Mutating a minibinder against a DUF4296 domain-containing protein

The target was a DUF4296 domain-containing protein from Candidatus Thermokryptus mobilis: MGFKWVCCLIFLALFFSCRSGKGKSDDKFVEVYGEVLLLSEKFSSDSLLLKAKVDSLLKSKKMSYQQFDSLSRVYSENPKRWVEFFDKVKRYIDEKSSNASRNR

The starting design was an 87-residue minibinder: GKKLAEKFKELFKKNPDNPAAIFKDMLEIADEIIDIFRENDEDELSDETLEDISDFAKVMNEAVLKYLKYLMDLDKKDKDKKDKKNQ

Predicted starting complex, target first:
């Protein structure tokens, strides 16, 4: 097995590796779910503003309400799957809150 | 066992017009559940506890989806509540 042709493939794979993280749909949905919860808390007294923020979030992540609905139902089907999913959501929320505090 | 789903439903009764205001408390309950699963294997948890967690997960998810759908529907009316009440 030669390292030389593996190096060429590594160059191409590096381009895809920057994009292809583990469980791409999981990572994107974790971020979207976490942001929905964060926005809901931050703008809880202004539903129209919150809607605008959620619409912008979904558009920026290229996710429709129907996709969010479907994914949410998949992750709520059993307690272990939900816990694994929501543990990631909680970590995302904690990281965002910590970074915001540290940045200001 | 604990009634996690009932605790969450009581929060909704307290403020039914604005469920987003209680999502912070919802996250605290979810955090307690995550800690239970991190401290115990699923096999070590009682059937009653697993059922409570499943019920909470489903109720929480339905509340989030219902509220999100409410938000998506807000733009269908220029004035938020007036025209909706007539129908």
């Amino acid at each position: 097995m030669g390292f030389k042709w593996v190096c060429c493939l590594i160059f191409l794979a590096l381009f895809f590796s920057c994009r292809s993280g583990k469980g791409k749909s999981d990572d994107k949905f974790v971020e979207v779910y976490g942001e929905v919860l964060l926005l809901s808390e931050k703008f809880s007294s202004d539903s129209l503003l919150l809607k605008a923020k959620v619409d912008s979030l979904l558009k920026s992540k290229k996710m429709s309400y129907q996709q969010f609905d479907s994914l949410s139902r998949v992750y709520s089907e059993n307690p272990k799957r939900w816990v694994e999913f929501f543990d990631k959501v909680k970590r995302y929320i904690d990281e965002k809150s910590s970074n915001a505090s540290r940045n200001r | 066992g604990k009634k996690l789903a009932e605790k969450f439903k009581e929060l909704f009764k307290k403020n039914p017009d604005n469920p987003a205001a209680i999502f912070k408390d919802m996250l605290e309950i979810a955090d307690e559940i995550i800690d239970i699963f991190r401290e115990n294997d699923e096999d070590e948890l009682s059937d009653e506890t697993l059922e409570d967690i499943s019920d909470f997960a489903k109720v929480m998810n339905e509340a989030v989806l219902k509220y999100l759908k409410y938000l998506m529907d807000l733009d269908k009316k220029d004035k938020d509540k007036k025209d909706k009440k007539n129908q």

The site was mostly helical. It included the target's aromatic Y33, Y65, F68, W82 and F86, nonpolar L37, L50, P79 and V83, and charged K51, D69, D87 and K90. The binder lay against it mainly through its second and third helices. All structures and binding effects described here are computed predictions, not experimental measurements. Each variant was built on the running best and compared with it, and mutations always refer to the binder.

The first variant combined F37L, R38M and L68K. F37 had rested on target P79, K80 and V83, R38 had formed a salt bridge with target D87, and L68 had lain against target Y65 and F68. Predicted affinity fell far below that of the starting design. No reliable bound arrangement emerged. Putting a charge against aromatic rings, removing a salt bridge and shrinking F37 could each have contributed.

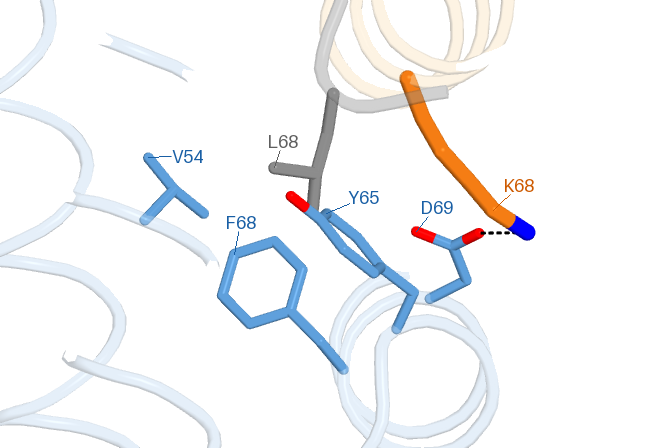
L68K near target V54, Y65, F68 and D69, with the old side chain gray, the new one orange and target residues blue. Dashes in these pictures mark polar contacts in a single prediction; the description keeps to bonds found in a majority of the models.

Next came I33F, K69N, Y70K and M72S. I33 had contacted target W82 and M72 target Y65, while K69 and Y70 only grazed the target. The binding outlook was likely neutral, and the starting design stayed. F33 merely brushed W82 and S72 left Y65, but binder I34 and I53 gained contact with target V83 and W82, respectively, perhaps offsetting the losses.

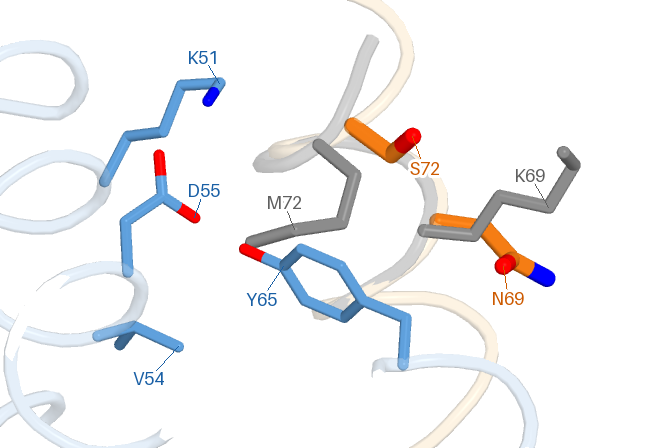
M72S and K69N with target K51, V54, D55 and Y65.

Another variant carried S54K, Y67F, M72R and D75T. The old residues had touched target P79, L50, Y65 and K51, respectively, D75 through a salt bridge. The prediction was an improvement, and all four mutations entered the running best. F67 now reached target V36 and S40 as well as L50, suggesting that a ring without a hydroxyl suited this partly nonpolar patch. R72 kept Y65 and added a backbone hydrogen bond to K51. K54 moved to target E77, and T75 stayed against K51 without the salt bridge. No single mutation could be credited.

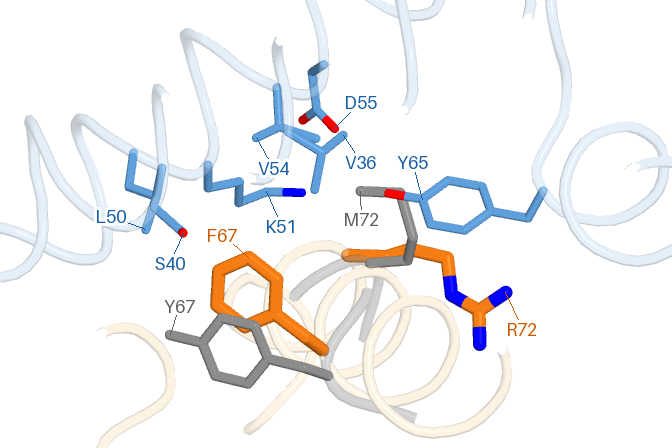
Y67F and M72R with target V36, S40, L50, K51, V54 and Y65.

L50F, F56L, L65M and F67I followed. Binder L50 had touched target P79, F56 target W82, L65 target D69, and F67 its newly widened patch. Modelled affinity was compromised. F50 and M65 kept their partners, but L56 lost W82 and I67 only skimmed S40. The shorter aliphatic side chains probably could not cover what the two rings had.

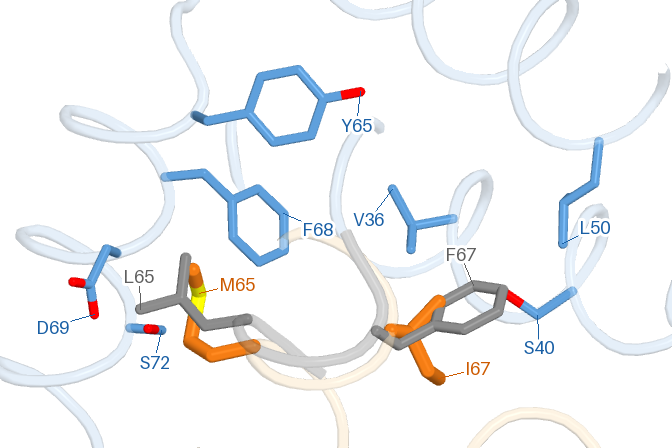
L65M and F67I with target V36, S40, L50, F68 and D69.

F37M, F56D and L65Q replaced the residues lying on the target's P79, K80 and V83 patch, W82 and D69, respectively. Predicted affinity diminished relative to the running best. Q65 remained at D69, but M37 let go of P79 and D56 of W82. A carboxylate was likely a poor substitute for a ring beside tryptophan.

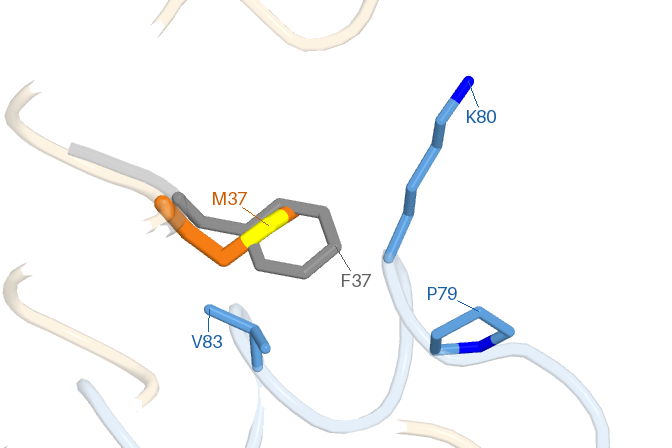
F37M with target P79, K80 and V83.

The next variant made A20G, F56I, K69H and R72H. A20 and K69 were marginal contacts, F56 met target W82, and R72 touched target Y65 and K51. The outlook for binding was likely negative. I56 did not reach W82, and H72 kept Y65 but lost the hydrogen bond to K51. Glycine may also have loosened the second helix.

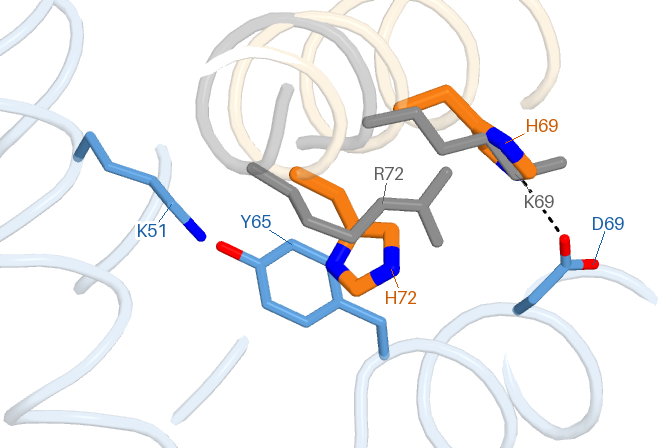
R72H and K69H with target K51, Y65 and D69.

I33L, F56V, A57Y and K69N centered on target W82, which I33, F56 and A57 all touched, with A57 also meeting target S76. The computed result was a decline from the running best. L33 and V56 both lost W82, while Y57 kept it but left S76. Binder L50 and I53 also came off target P79, so the bulky tyrosine may have pried the surfaces apart.

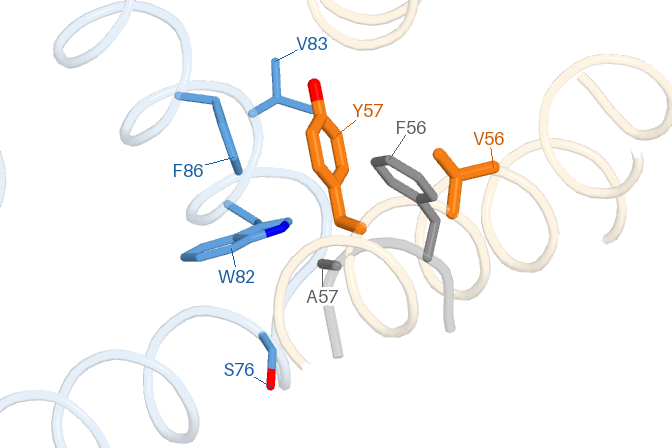
A57Y and F56V with target S76, W82, V83 and F86.

E42W, N61Q and L71E were then combined. E42 had touched target K80, N61 had hydrogen-bonded to target Y33 and the backbone of S72, and L71 had nestled among target L50, K51 and V54. Predicted affinity was severely compromised. Q61 found new hydrogen bonds to target D69 and S76, but W42 and E71 made no lasting contact, and binder R72 lost its partners too. Replacing a nonpolar anchor with glutamate plausibly unseated this end of the helix, despite the nearby lysine.

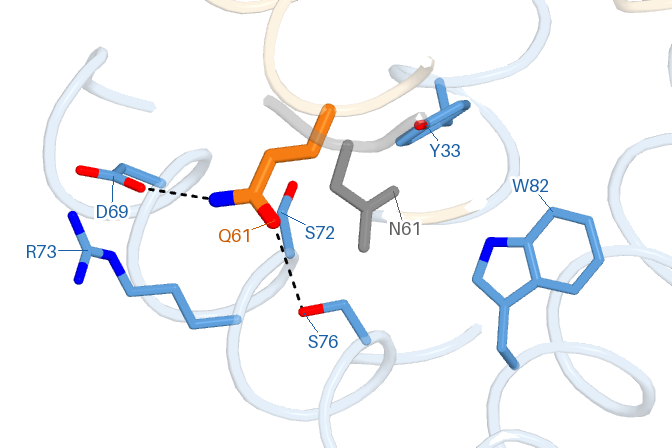
N61Q with target Y33, D69, S72, S76 and W82.

Another set comprised F23D, A30L, I34W and R72M. F23 had covered target L37 and S40, A30 target F86, and I34 target V83, F86 and D87, while R72 met Y65 and K51. Affinity was predicted to drop steeply. D23 lost its contacts and M72 its hydrogen bond. L30 added W82, but W34 and binder L27 left F86, and the salt bridge from binder R38 broke. Extra bulk at 30 and 34 may have lifted the second helix just as it lost a nonpolar contact at 23.

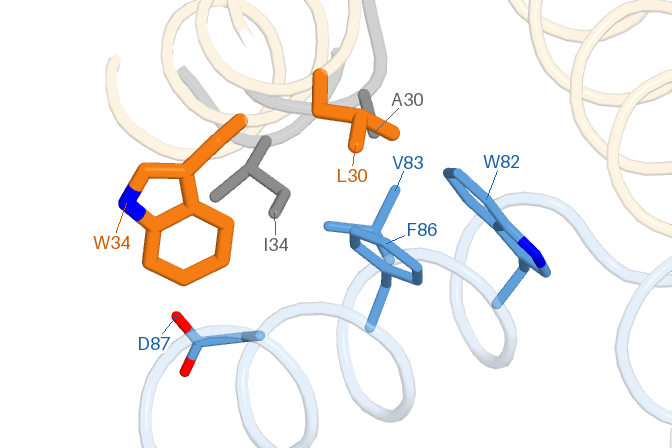
I34W and A30L with target W82, V83, F86 and D87.

F37I and L50I changed two residues that shared target P79, with F37 also spanning K80 and V83. The binding forecast was unfavorable. I37 retained only V83, and I50 scarcely reached P79. Both replacements were still hydrophobic, so reach and shape probably mattered here.

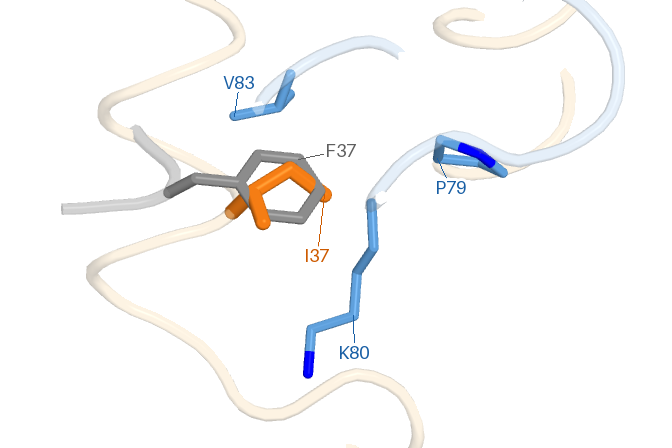
F37I with target P79, K80 and V83.

I34F, F37L, A57M and M60I came next. I34 and M60 had shared target F86, F37 had covered the P79 patch, and A57 had met target S76 and W82. The models showed a large decline in affinity. F34 added target K90, but L37 kept only V83, M57 kept only W82, and I60 lost contact. Binder L50 and I53 left P79 and I33 left W82, suggesting that the central packing had been disturbed.

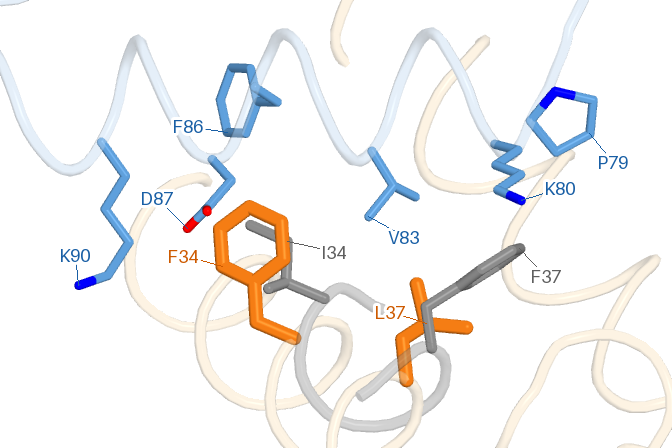
I34F and F37L with target P79, K80, V83, F86, D87 and K90.

I53V and K58R altered a residue on target P79 and one that grazed target S76. Predicted affinity was essentially unaltered, and neither was kept. V53 and R58 made the same contacts as before, as might be expected of conservative substitutions.

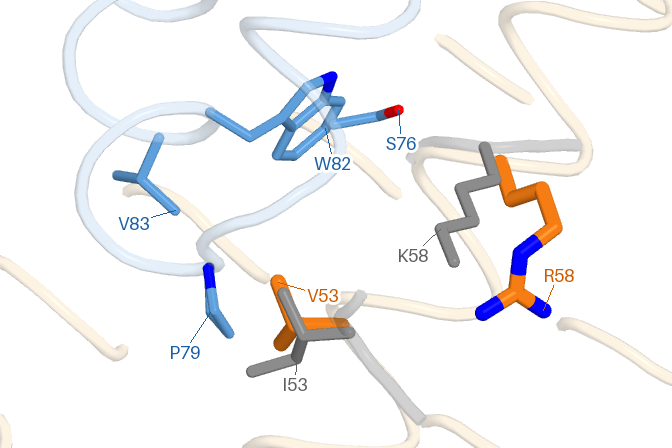
I53V and K58R with target S76, P79, W82 and V83.

The following variant joined F37Y, L50I, V64E and L65V. F37 and L50 had shared target P79, V64 had sat against target Y33 and F68, and L65 against D69. Modelled affinity was lower than in the running best. Y37 lost P79 and I50 hardly touched it, while V65 stayed at D69. E64 gained a hydrogen bond to target S72, but its negative charge lay beside the aromatic rings and close to D69, which probably cost more.

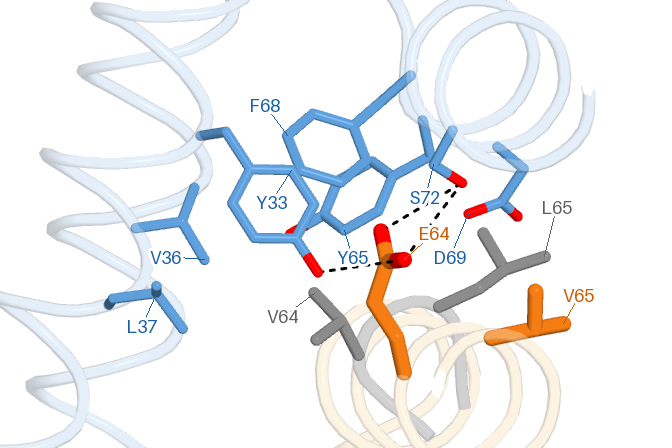
V64E and L65V with target Y33, F68, D69 and S72.

L4F was paired with A57I. L4 had no stable contact with the target, and A57 lay against target S76 and W82. The binding outlook was likely positive, and both mutations joined the running best. I57 kept those partners and added P79, whereas tyrosine and methionine had lost S76. A compact, branched side chain apparently filled the space better. Binder M60 regained W82, and N61 lost its hydrogen bond to target Y33. F4 stayed off the interface, making A57I the likelier cause, though it was never tested alone.

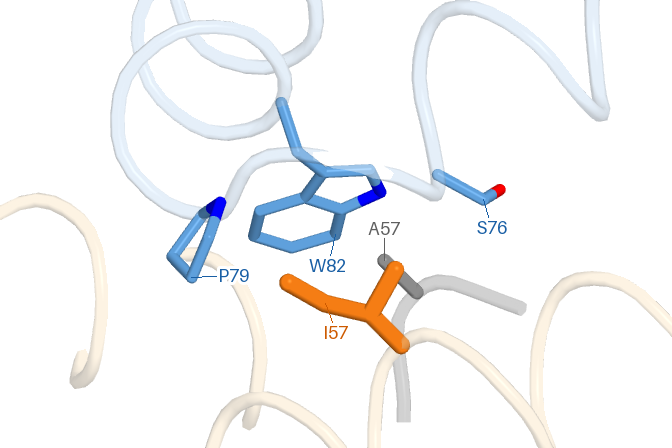
A57I with target S76, P79 and W82.

F12I, L27I and K79A were tried next. Of the old residues, only L27 had steadily touched the target, at F86, K90 and I93. Computed affinity improved, and all three were carried forward. A79 gained contact with target L48, possibly because alanine suited that nonpolar surface better than lysine. I27 gave up I93 and I12 remained away from the target, so the contacts explained the gain only in part.

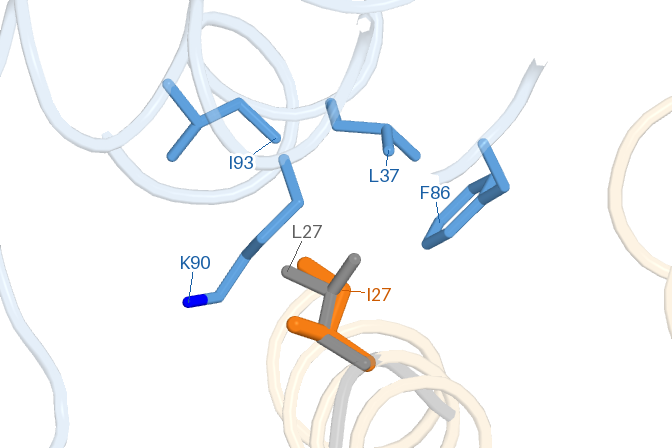
L27I with target L37, F86, K90 and I93.

K9R, R38K and D83K changed two residues without lasting target contacts, along with R38, which paired with target D87 near the like charge of R91. Affinity was predicted to be about the same, and the running best stood. K38 reproduced both interactions, suggesting that either positive side chain could serve.

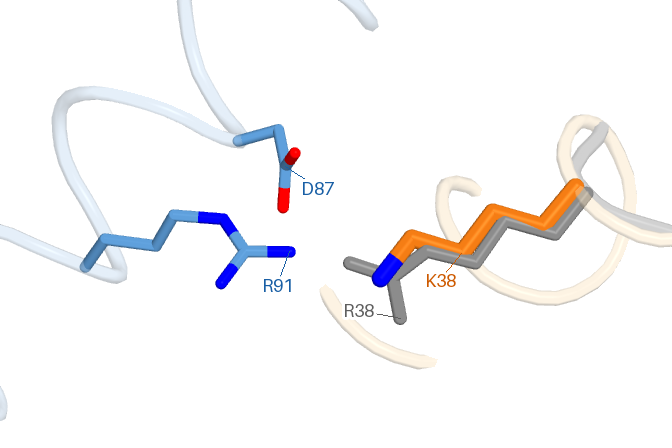
R38K with target D87 and R91.

F23W, I27P, A30M and F56M were made together. F23 had touched target L37 and S40, I27 target F86 and K90, A30 target W82 and F86, and F56 target W82. Predicted affinity was greatly diminished. M30 and M56 kept their partners and W23 traded S40 for I93, but P27 lost contact, and binder M26, I33 and I34 each lost a nonpolar partner. Proline lacks the backbone NH that a helix needs and may have distorted this one, with the larger neighbors adding strain.

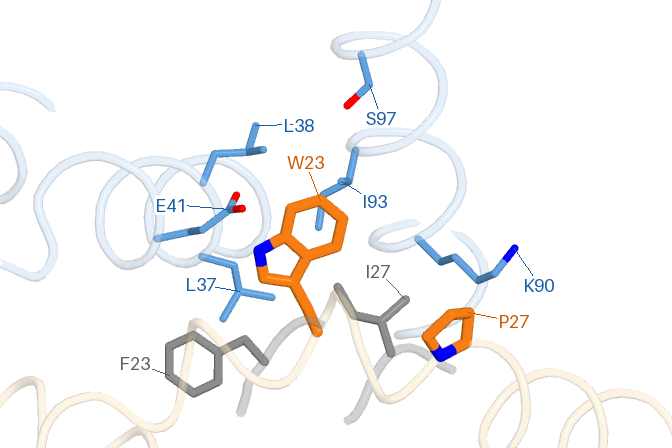
F23W and I27P with target L37, E41, K90 and I93, the old binder laid onto the new pose.

The best design overall carried L4F, F12I, L27I, S54K, A57I, Y67F, M72R, D75T and K79A. It was predicted to bind far better than the start, through a confidently modelled interface.

Its sequence was: GKKFAEKFKELIKKNPDNPAAIFKDMIEIADEIIDIFRENDEDELSDETLEDIKDFIKVMNEAVLKFLKYLRDLTKKDADKKDKKNQ

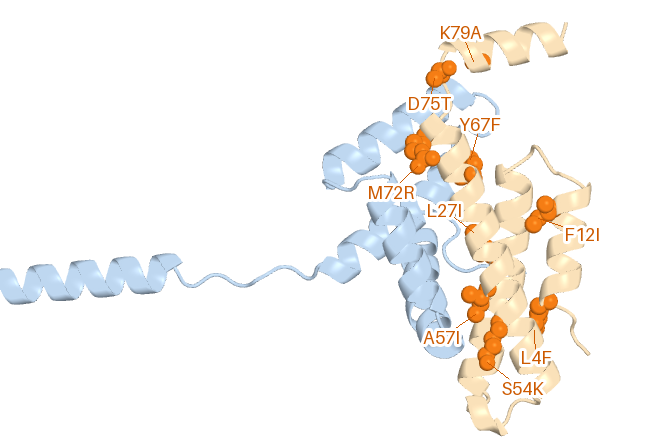
The final complex, with the target pale blue, the binder pale orange and side chains that differ from the start as orange spheres.

For this target, the predictions favored close nonpolar packing around its P79, V83, W82 and F86. On the binder, that meant phenylalanine at 37 and 56, where every variant with a replacement fared worse, along with isoleucine at 27, 34 and 57, a small residue at 30, leucine at 50 and methionine at 60. Elsewhere they favored binder F23 on target L37, V64 and L68 against the target's Y33, Y65 and F68 cluster, and F67 and L71 around target L50. The favored polar contacts were a positive residue at 38 for target D87, D31 for target K90, N61 for target S72, and R72 beside target K51.

The predictions disfavored charges at the nonpolar positions 23, 56, 64, 68 and 71, larger side chains at 30 and 34, long or aromatic ones at 57, and proline within the second helix. Because mutations always came in groups, these preferences are inferences, and they are firmest at 37 and 56, where the pattern recurred most often.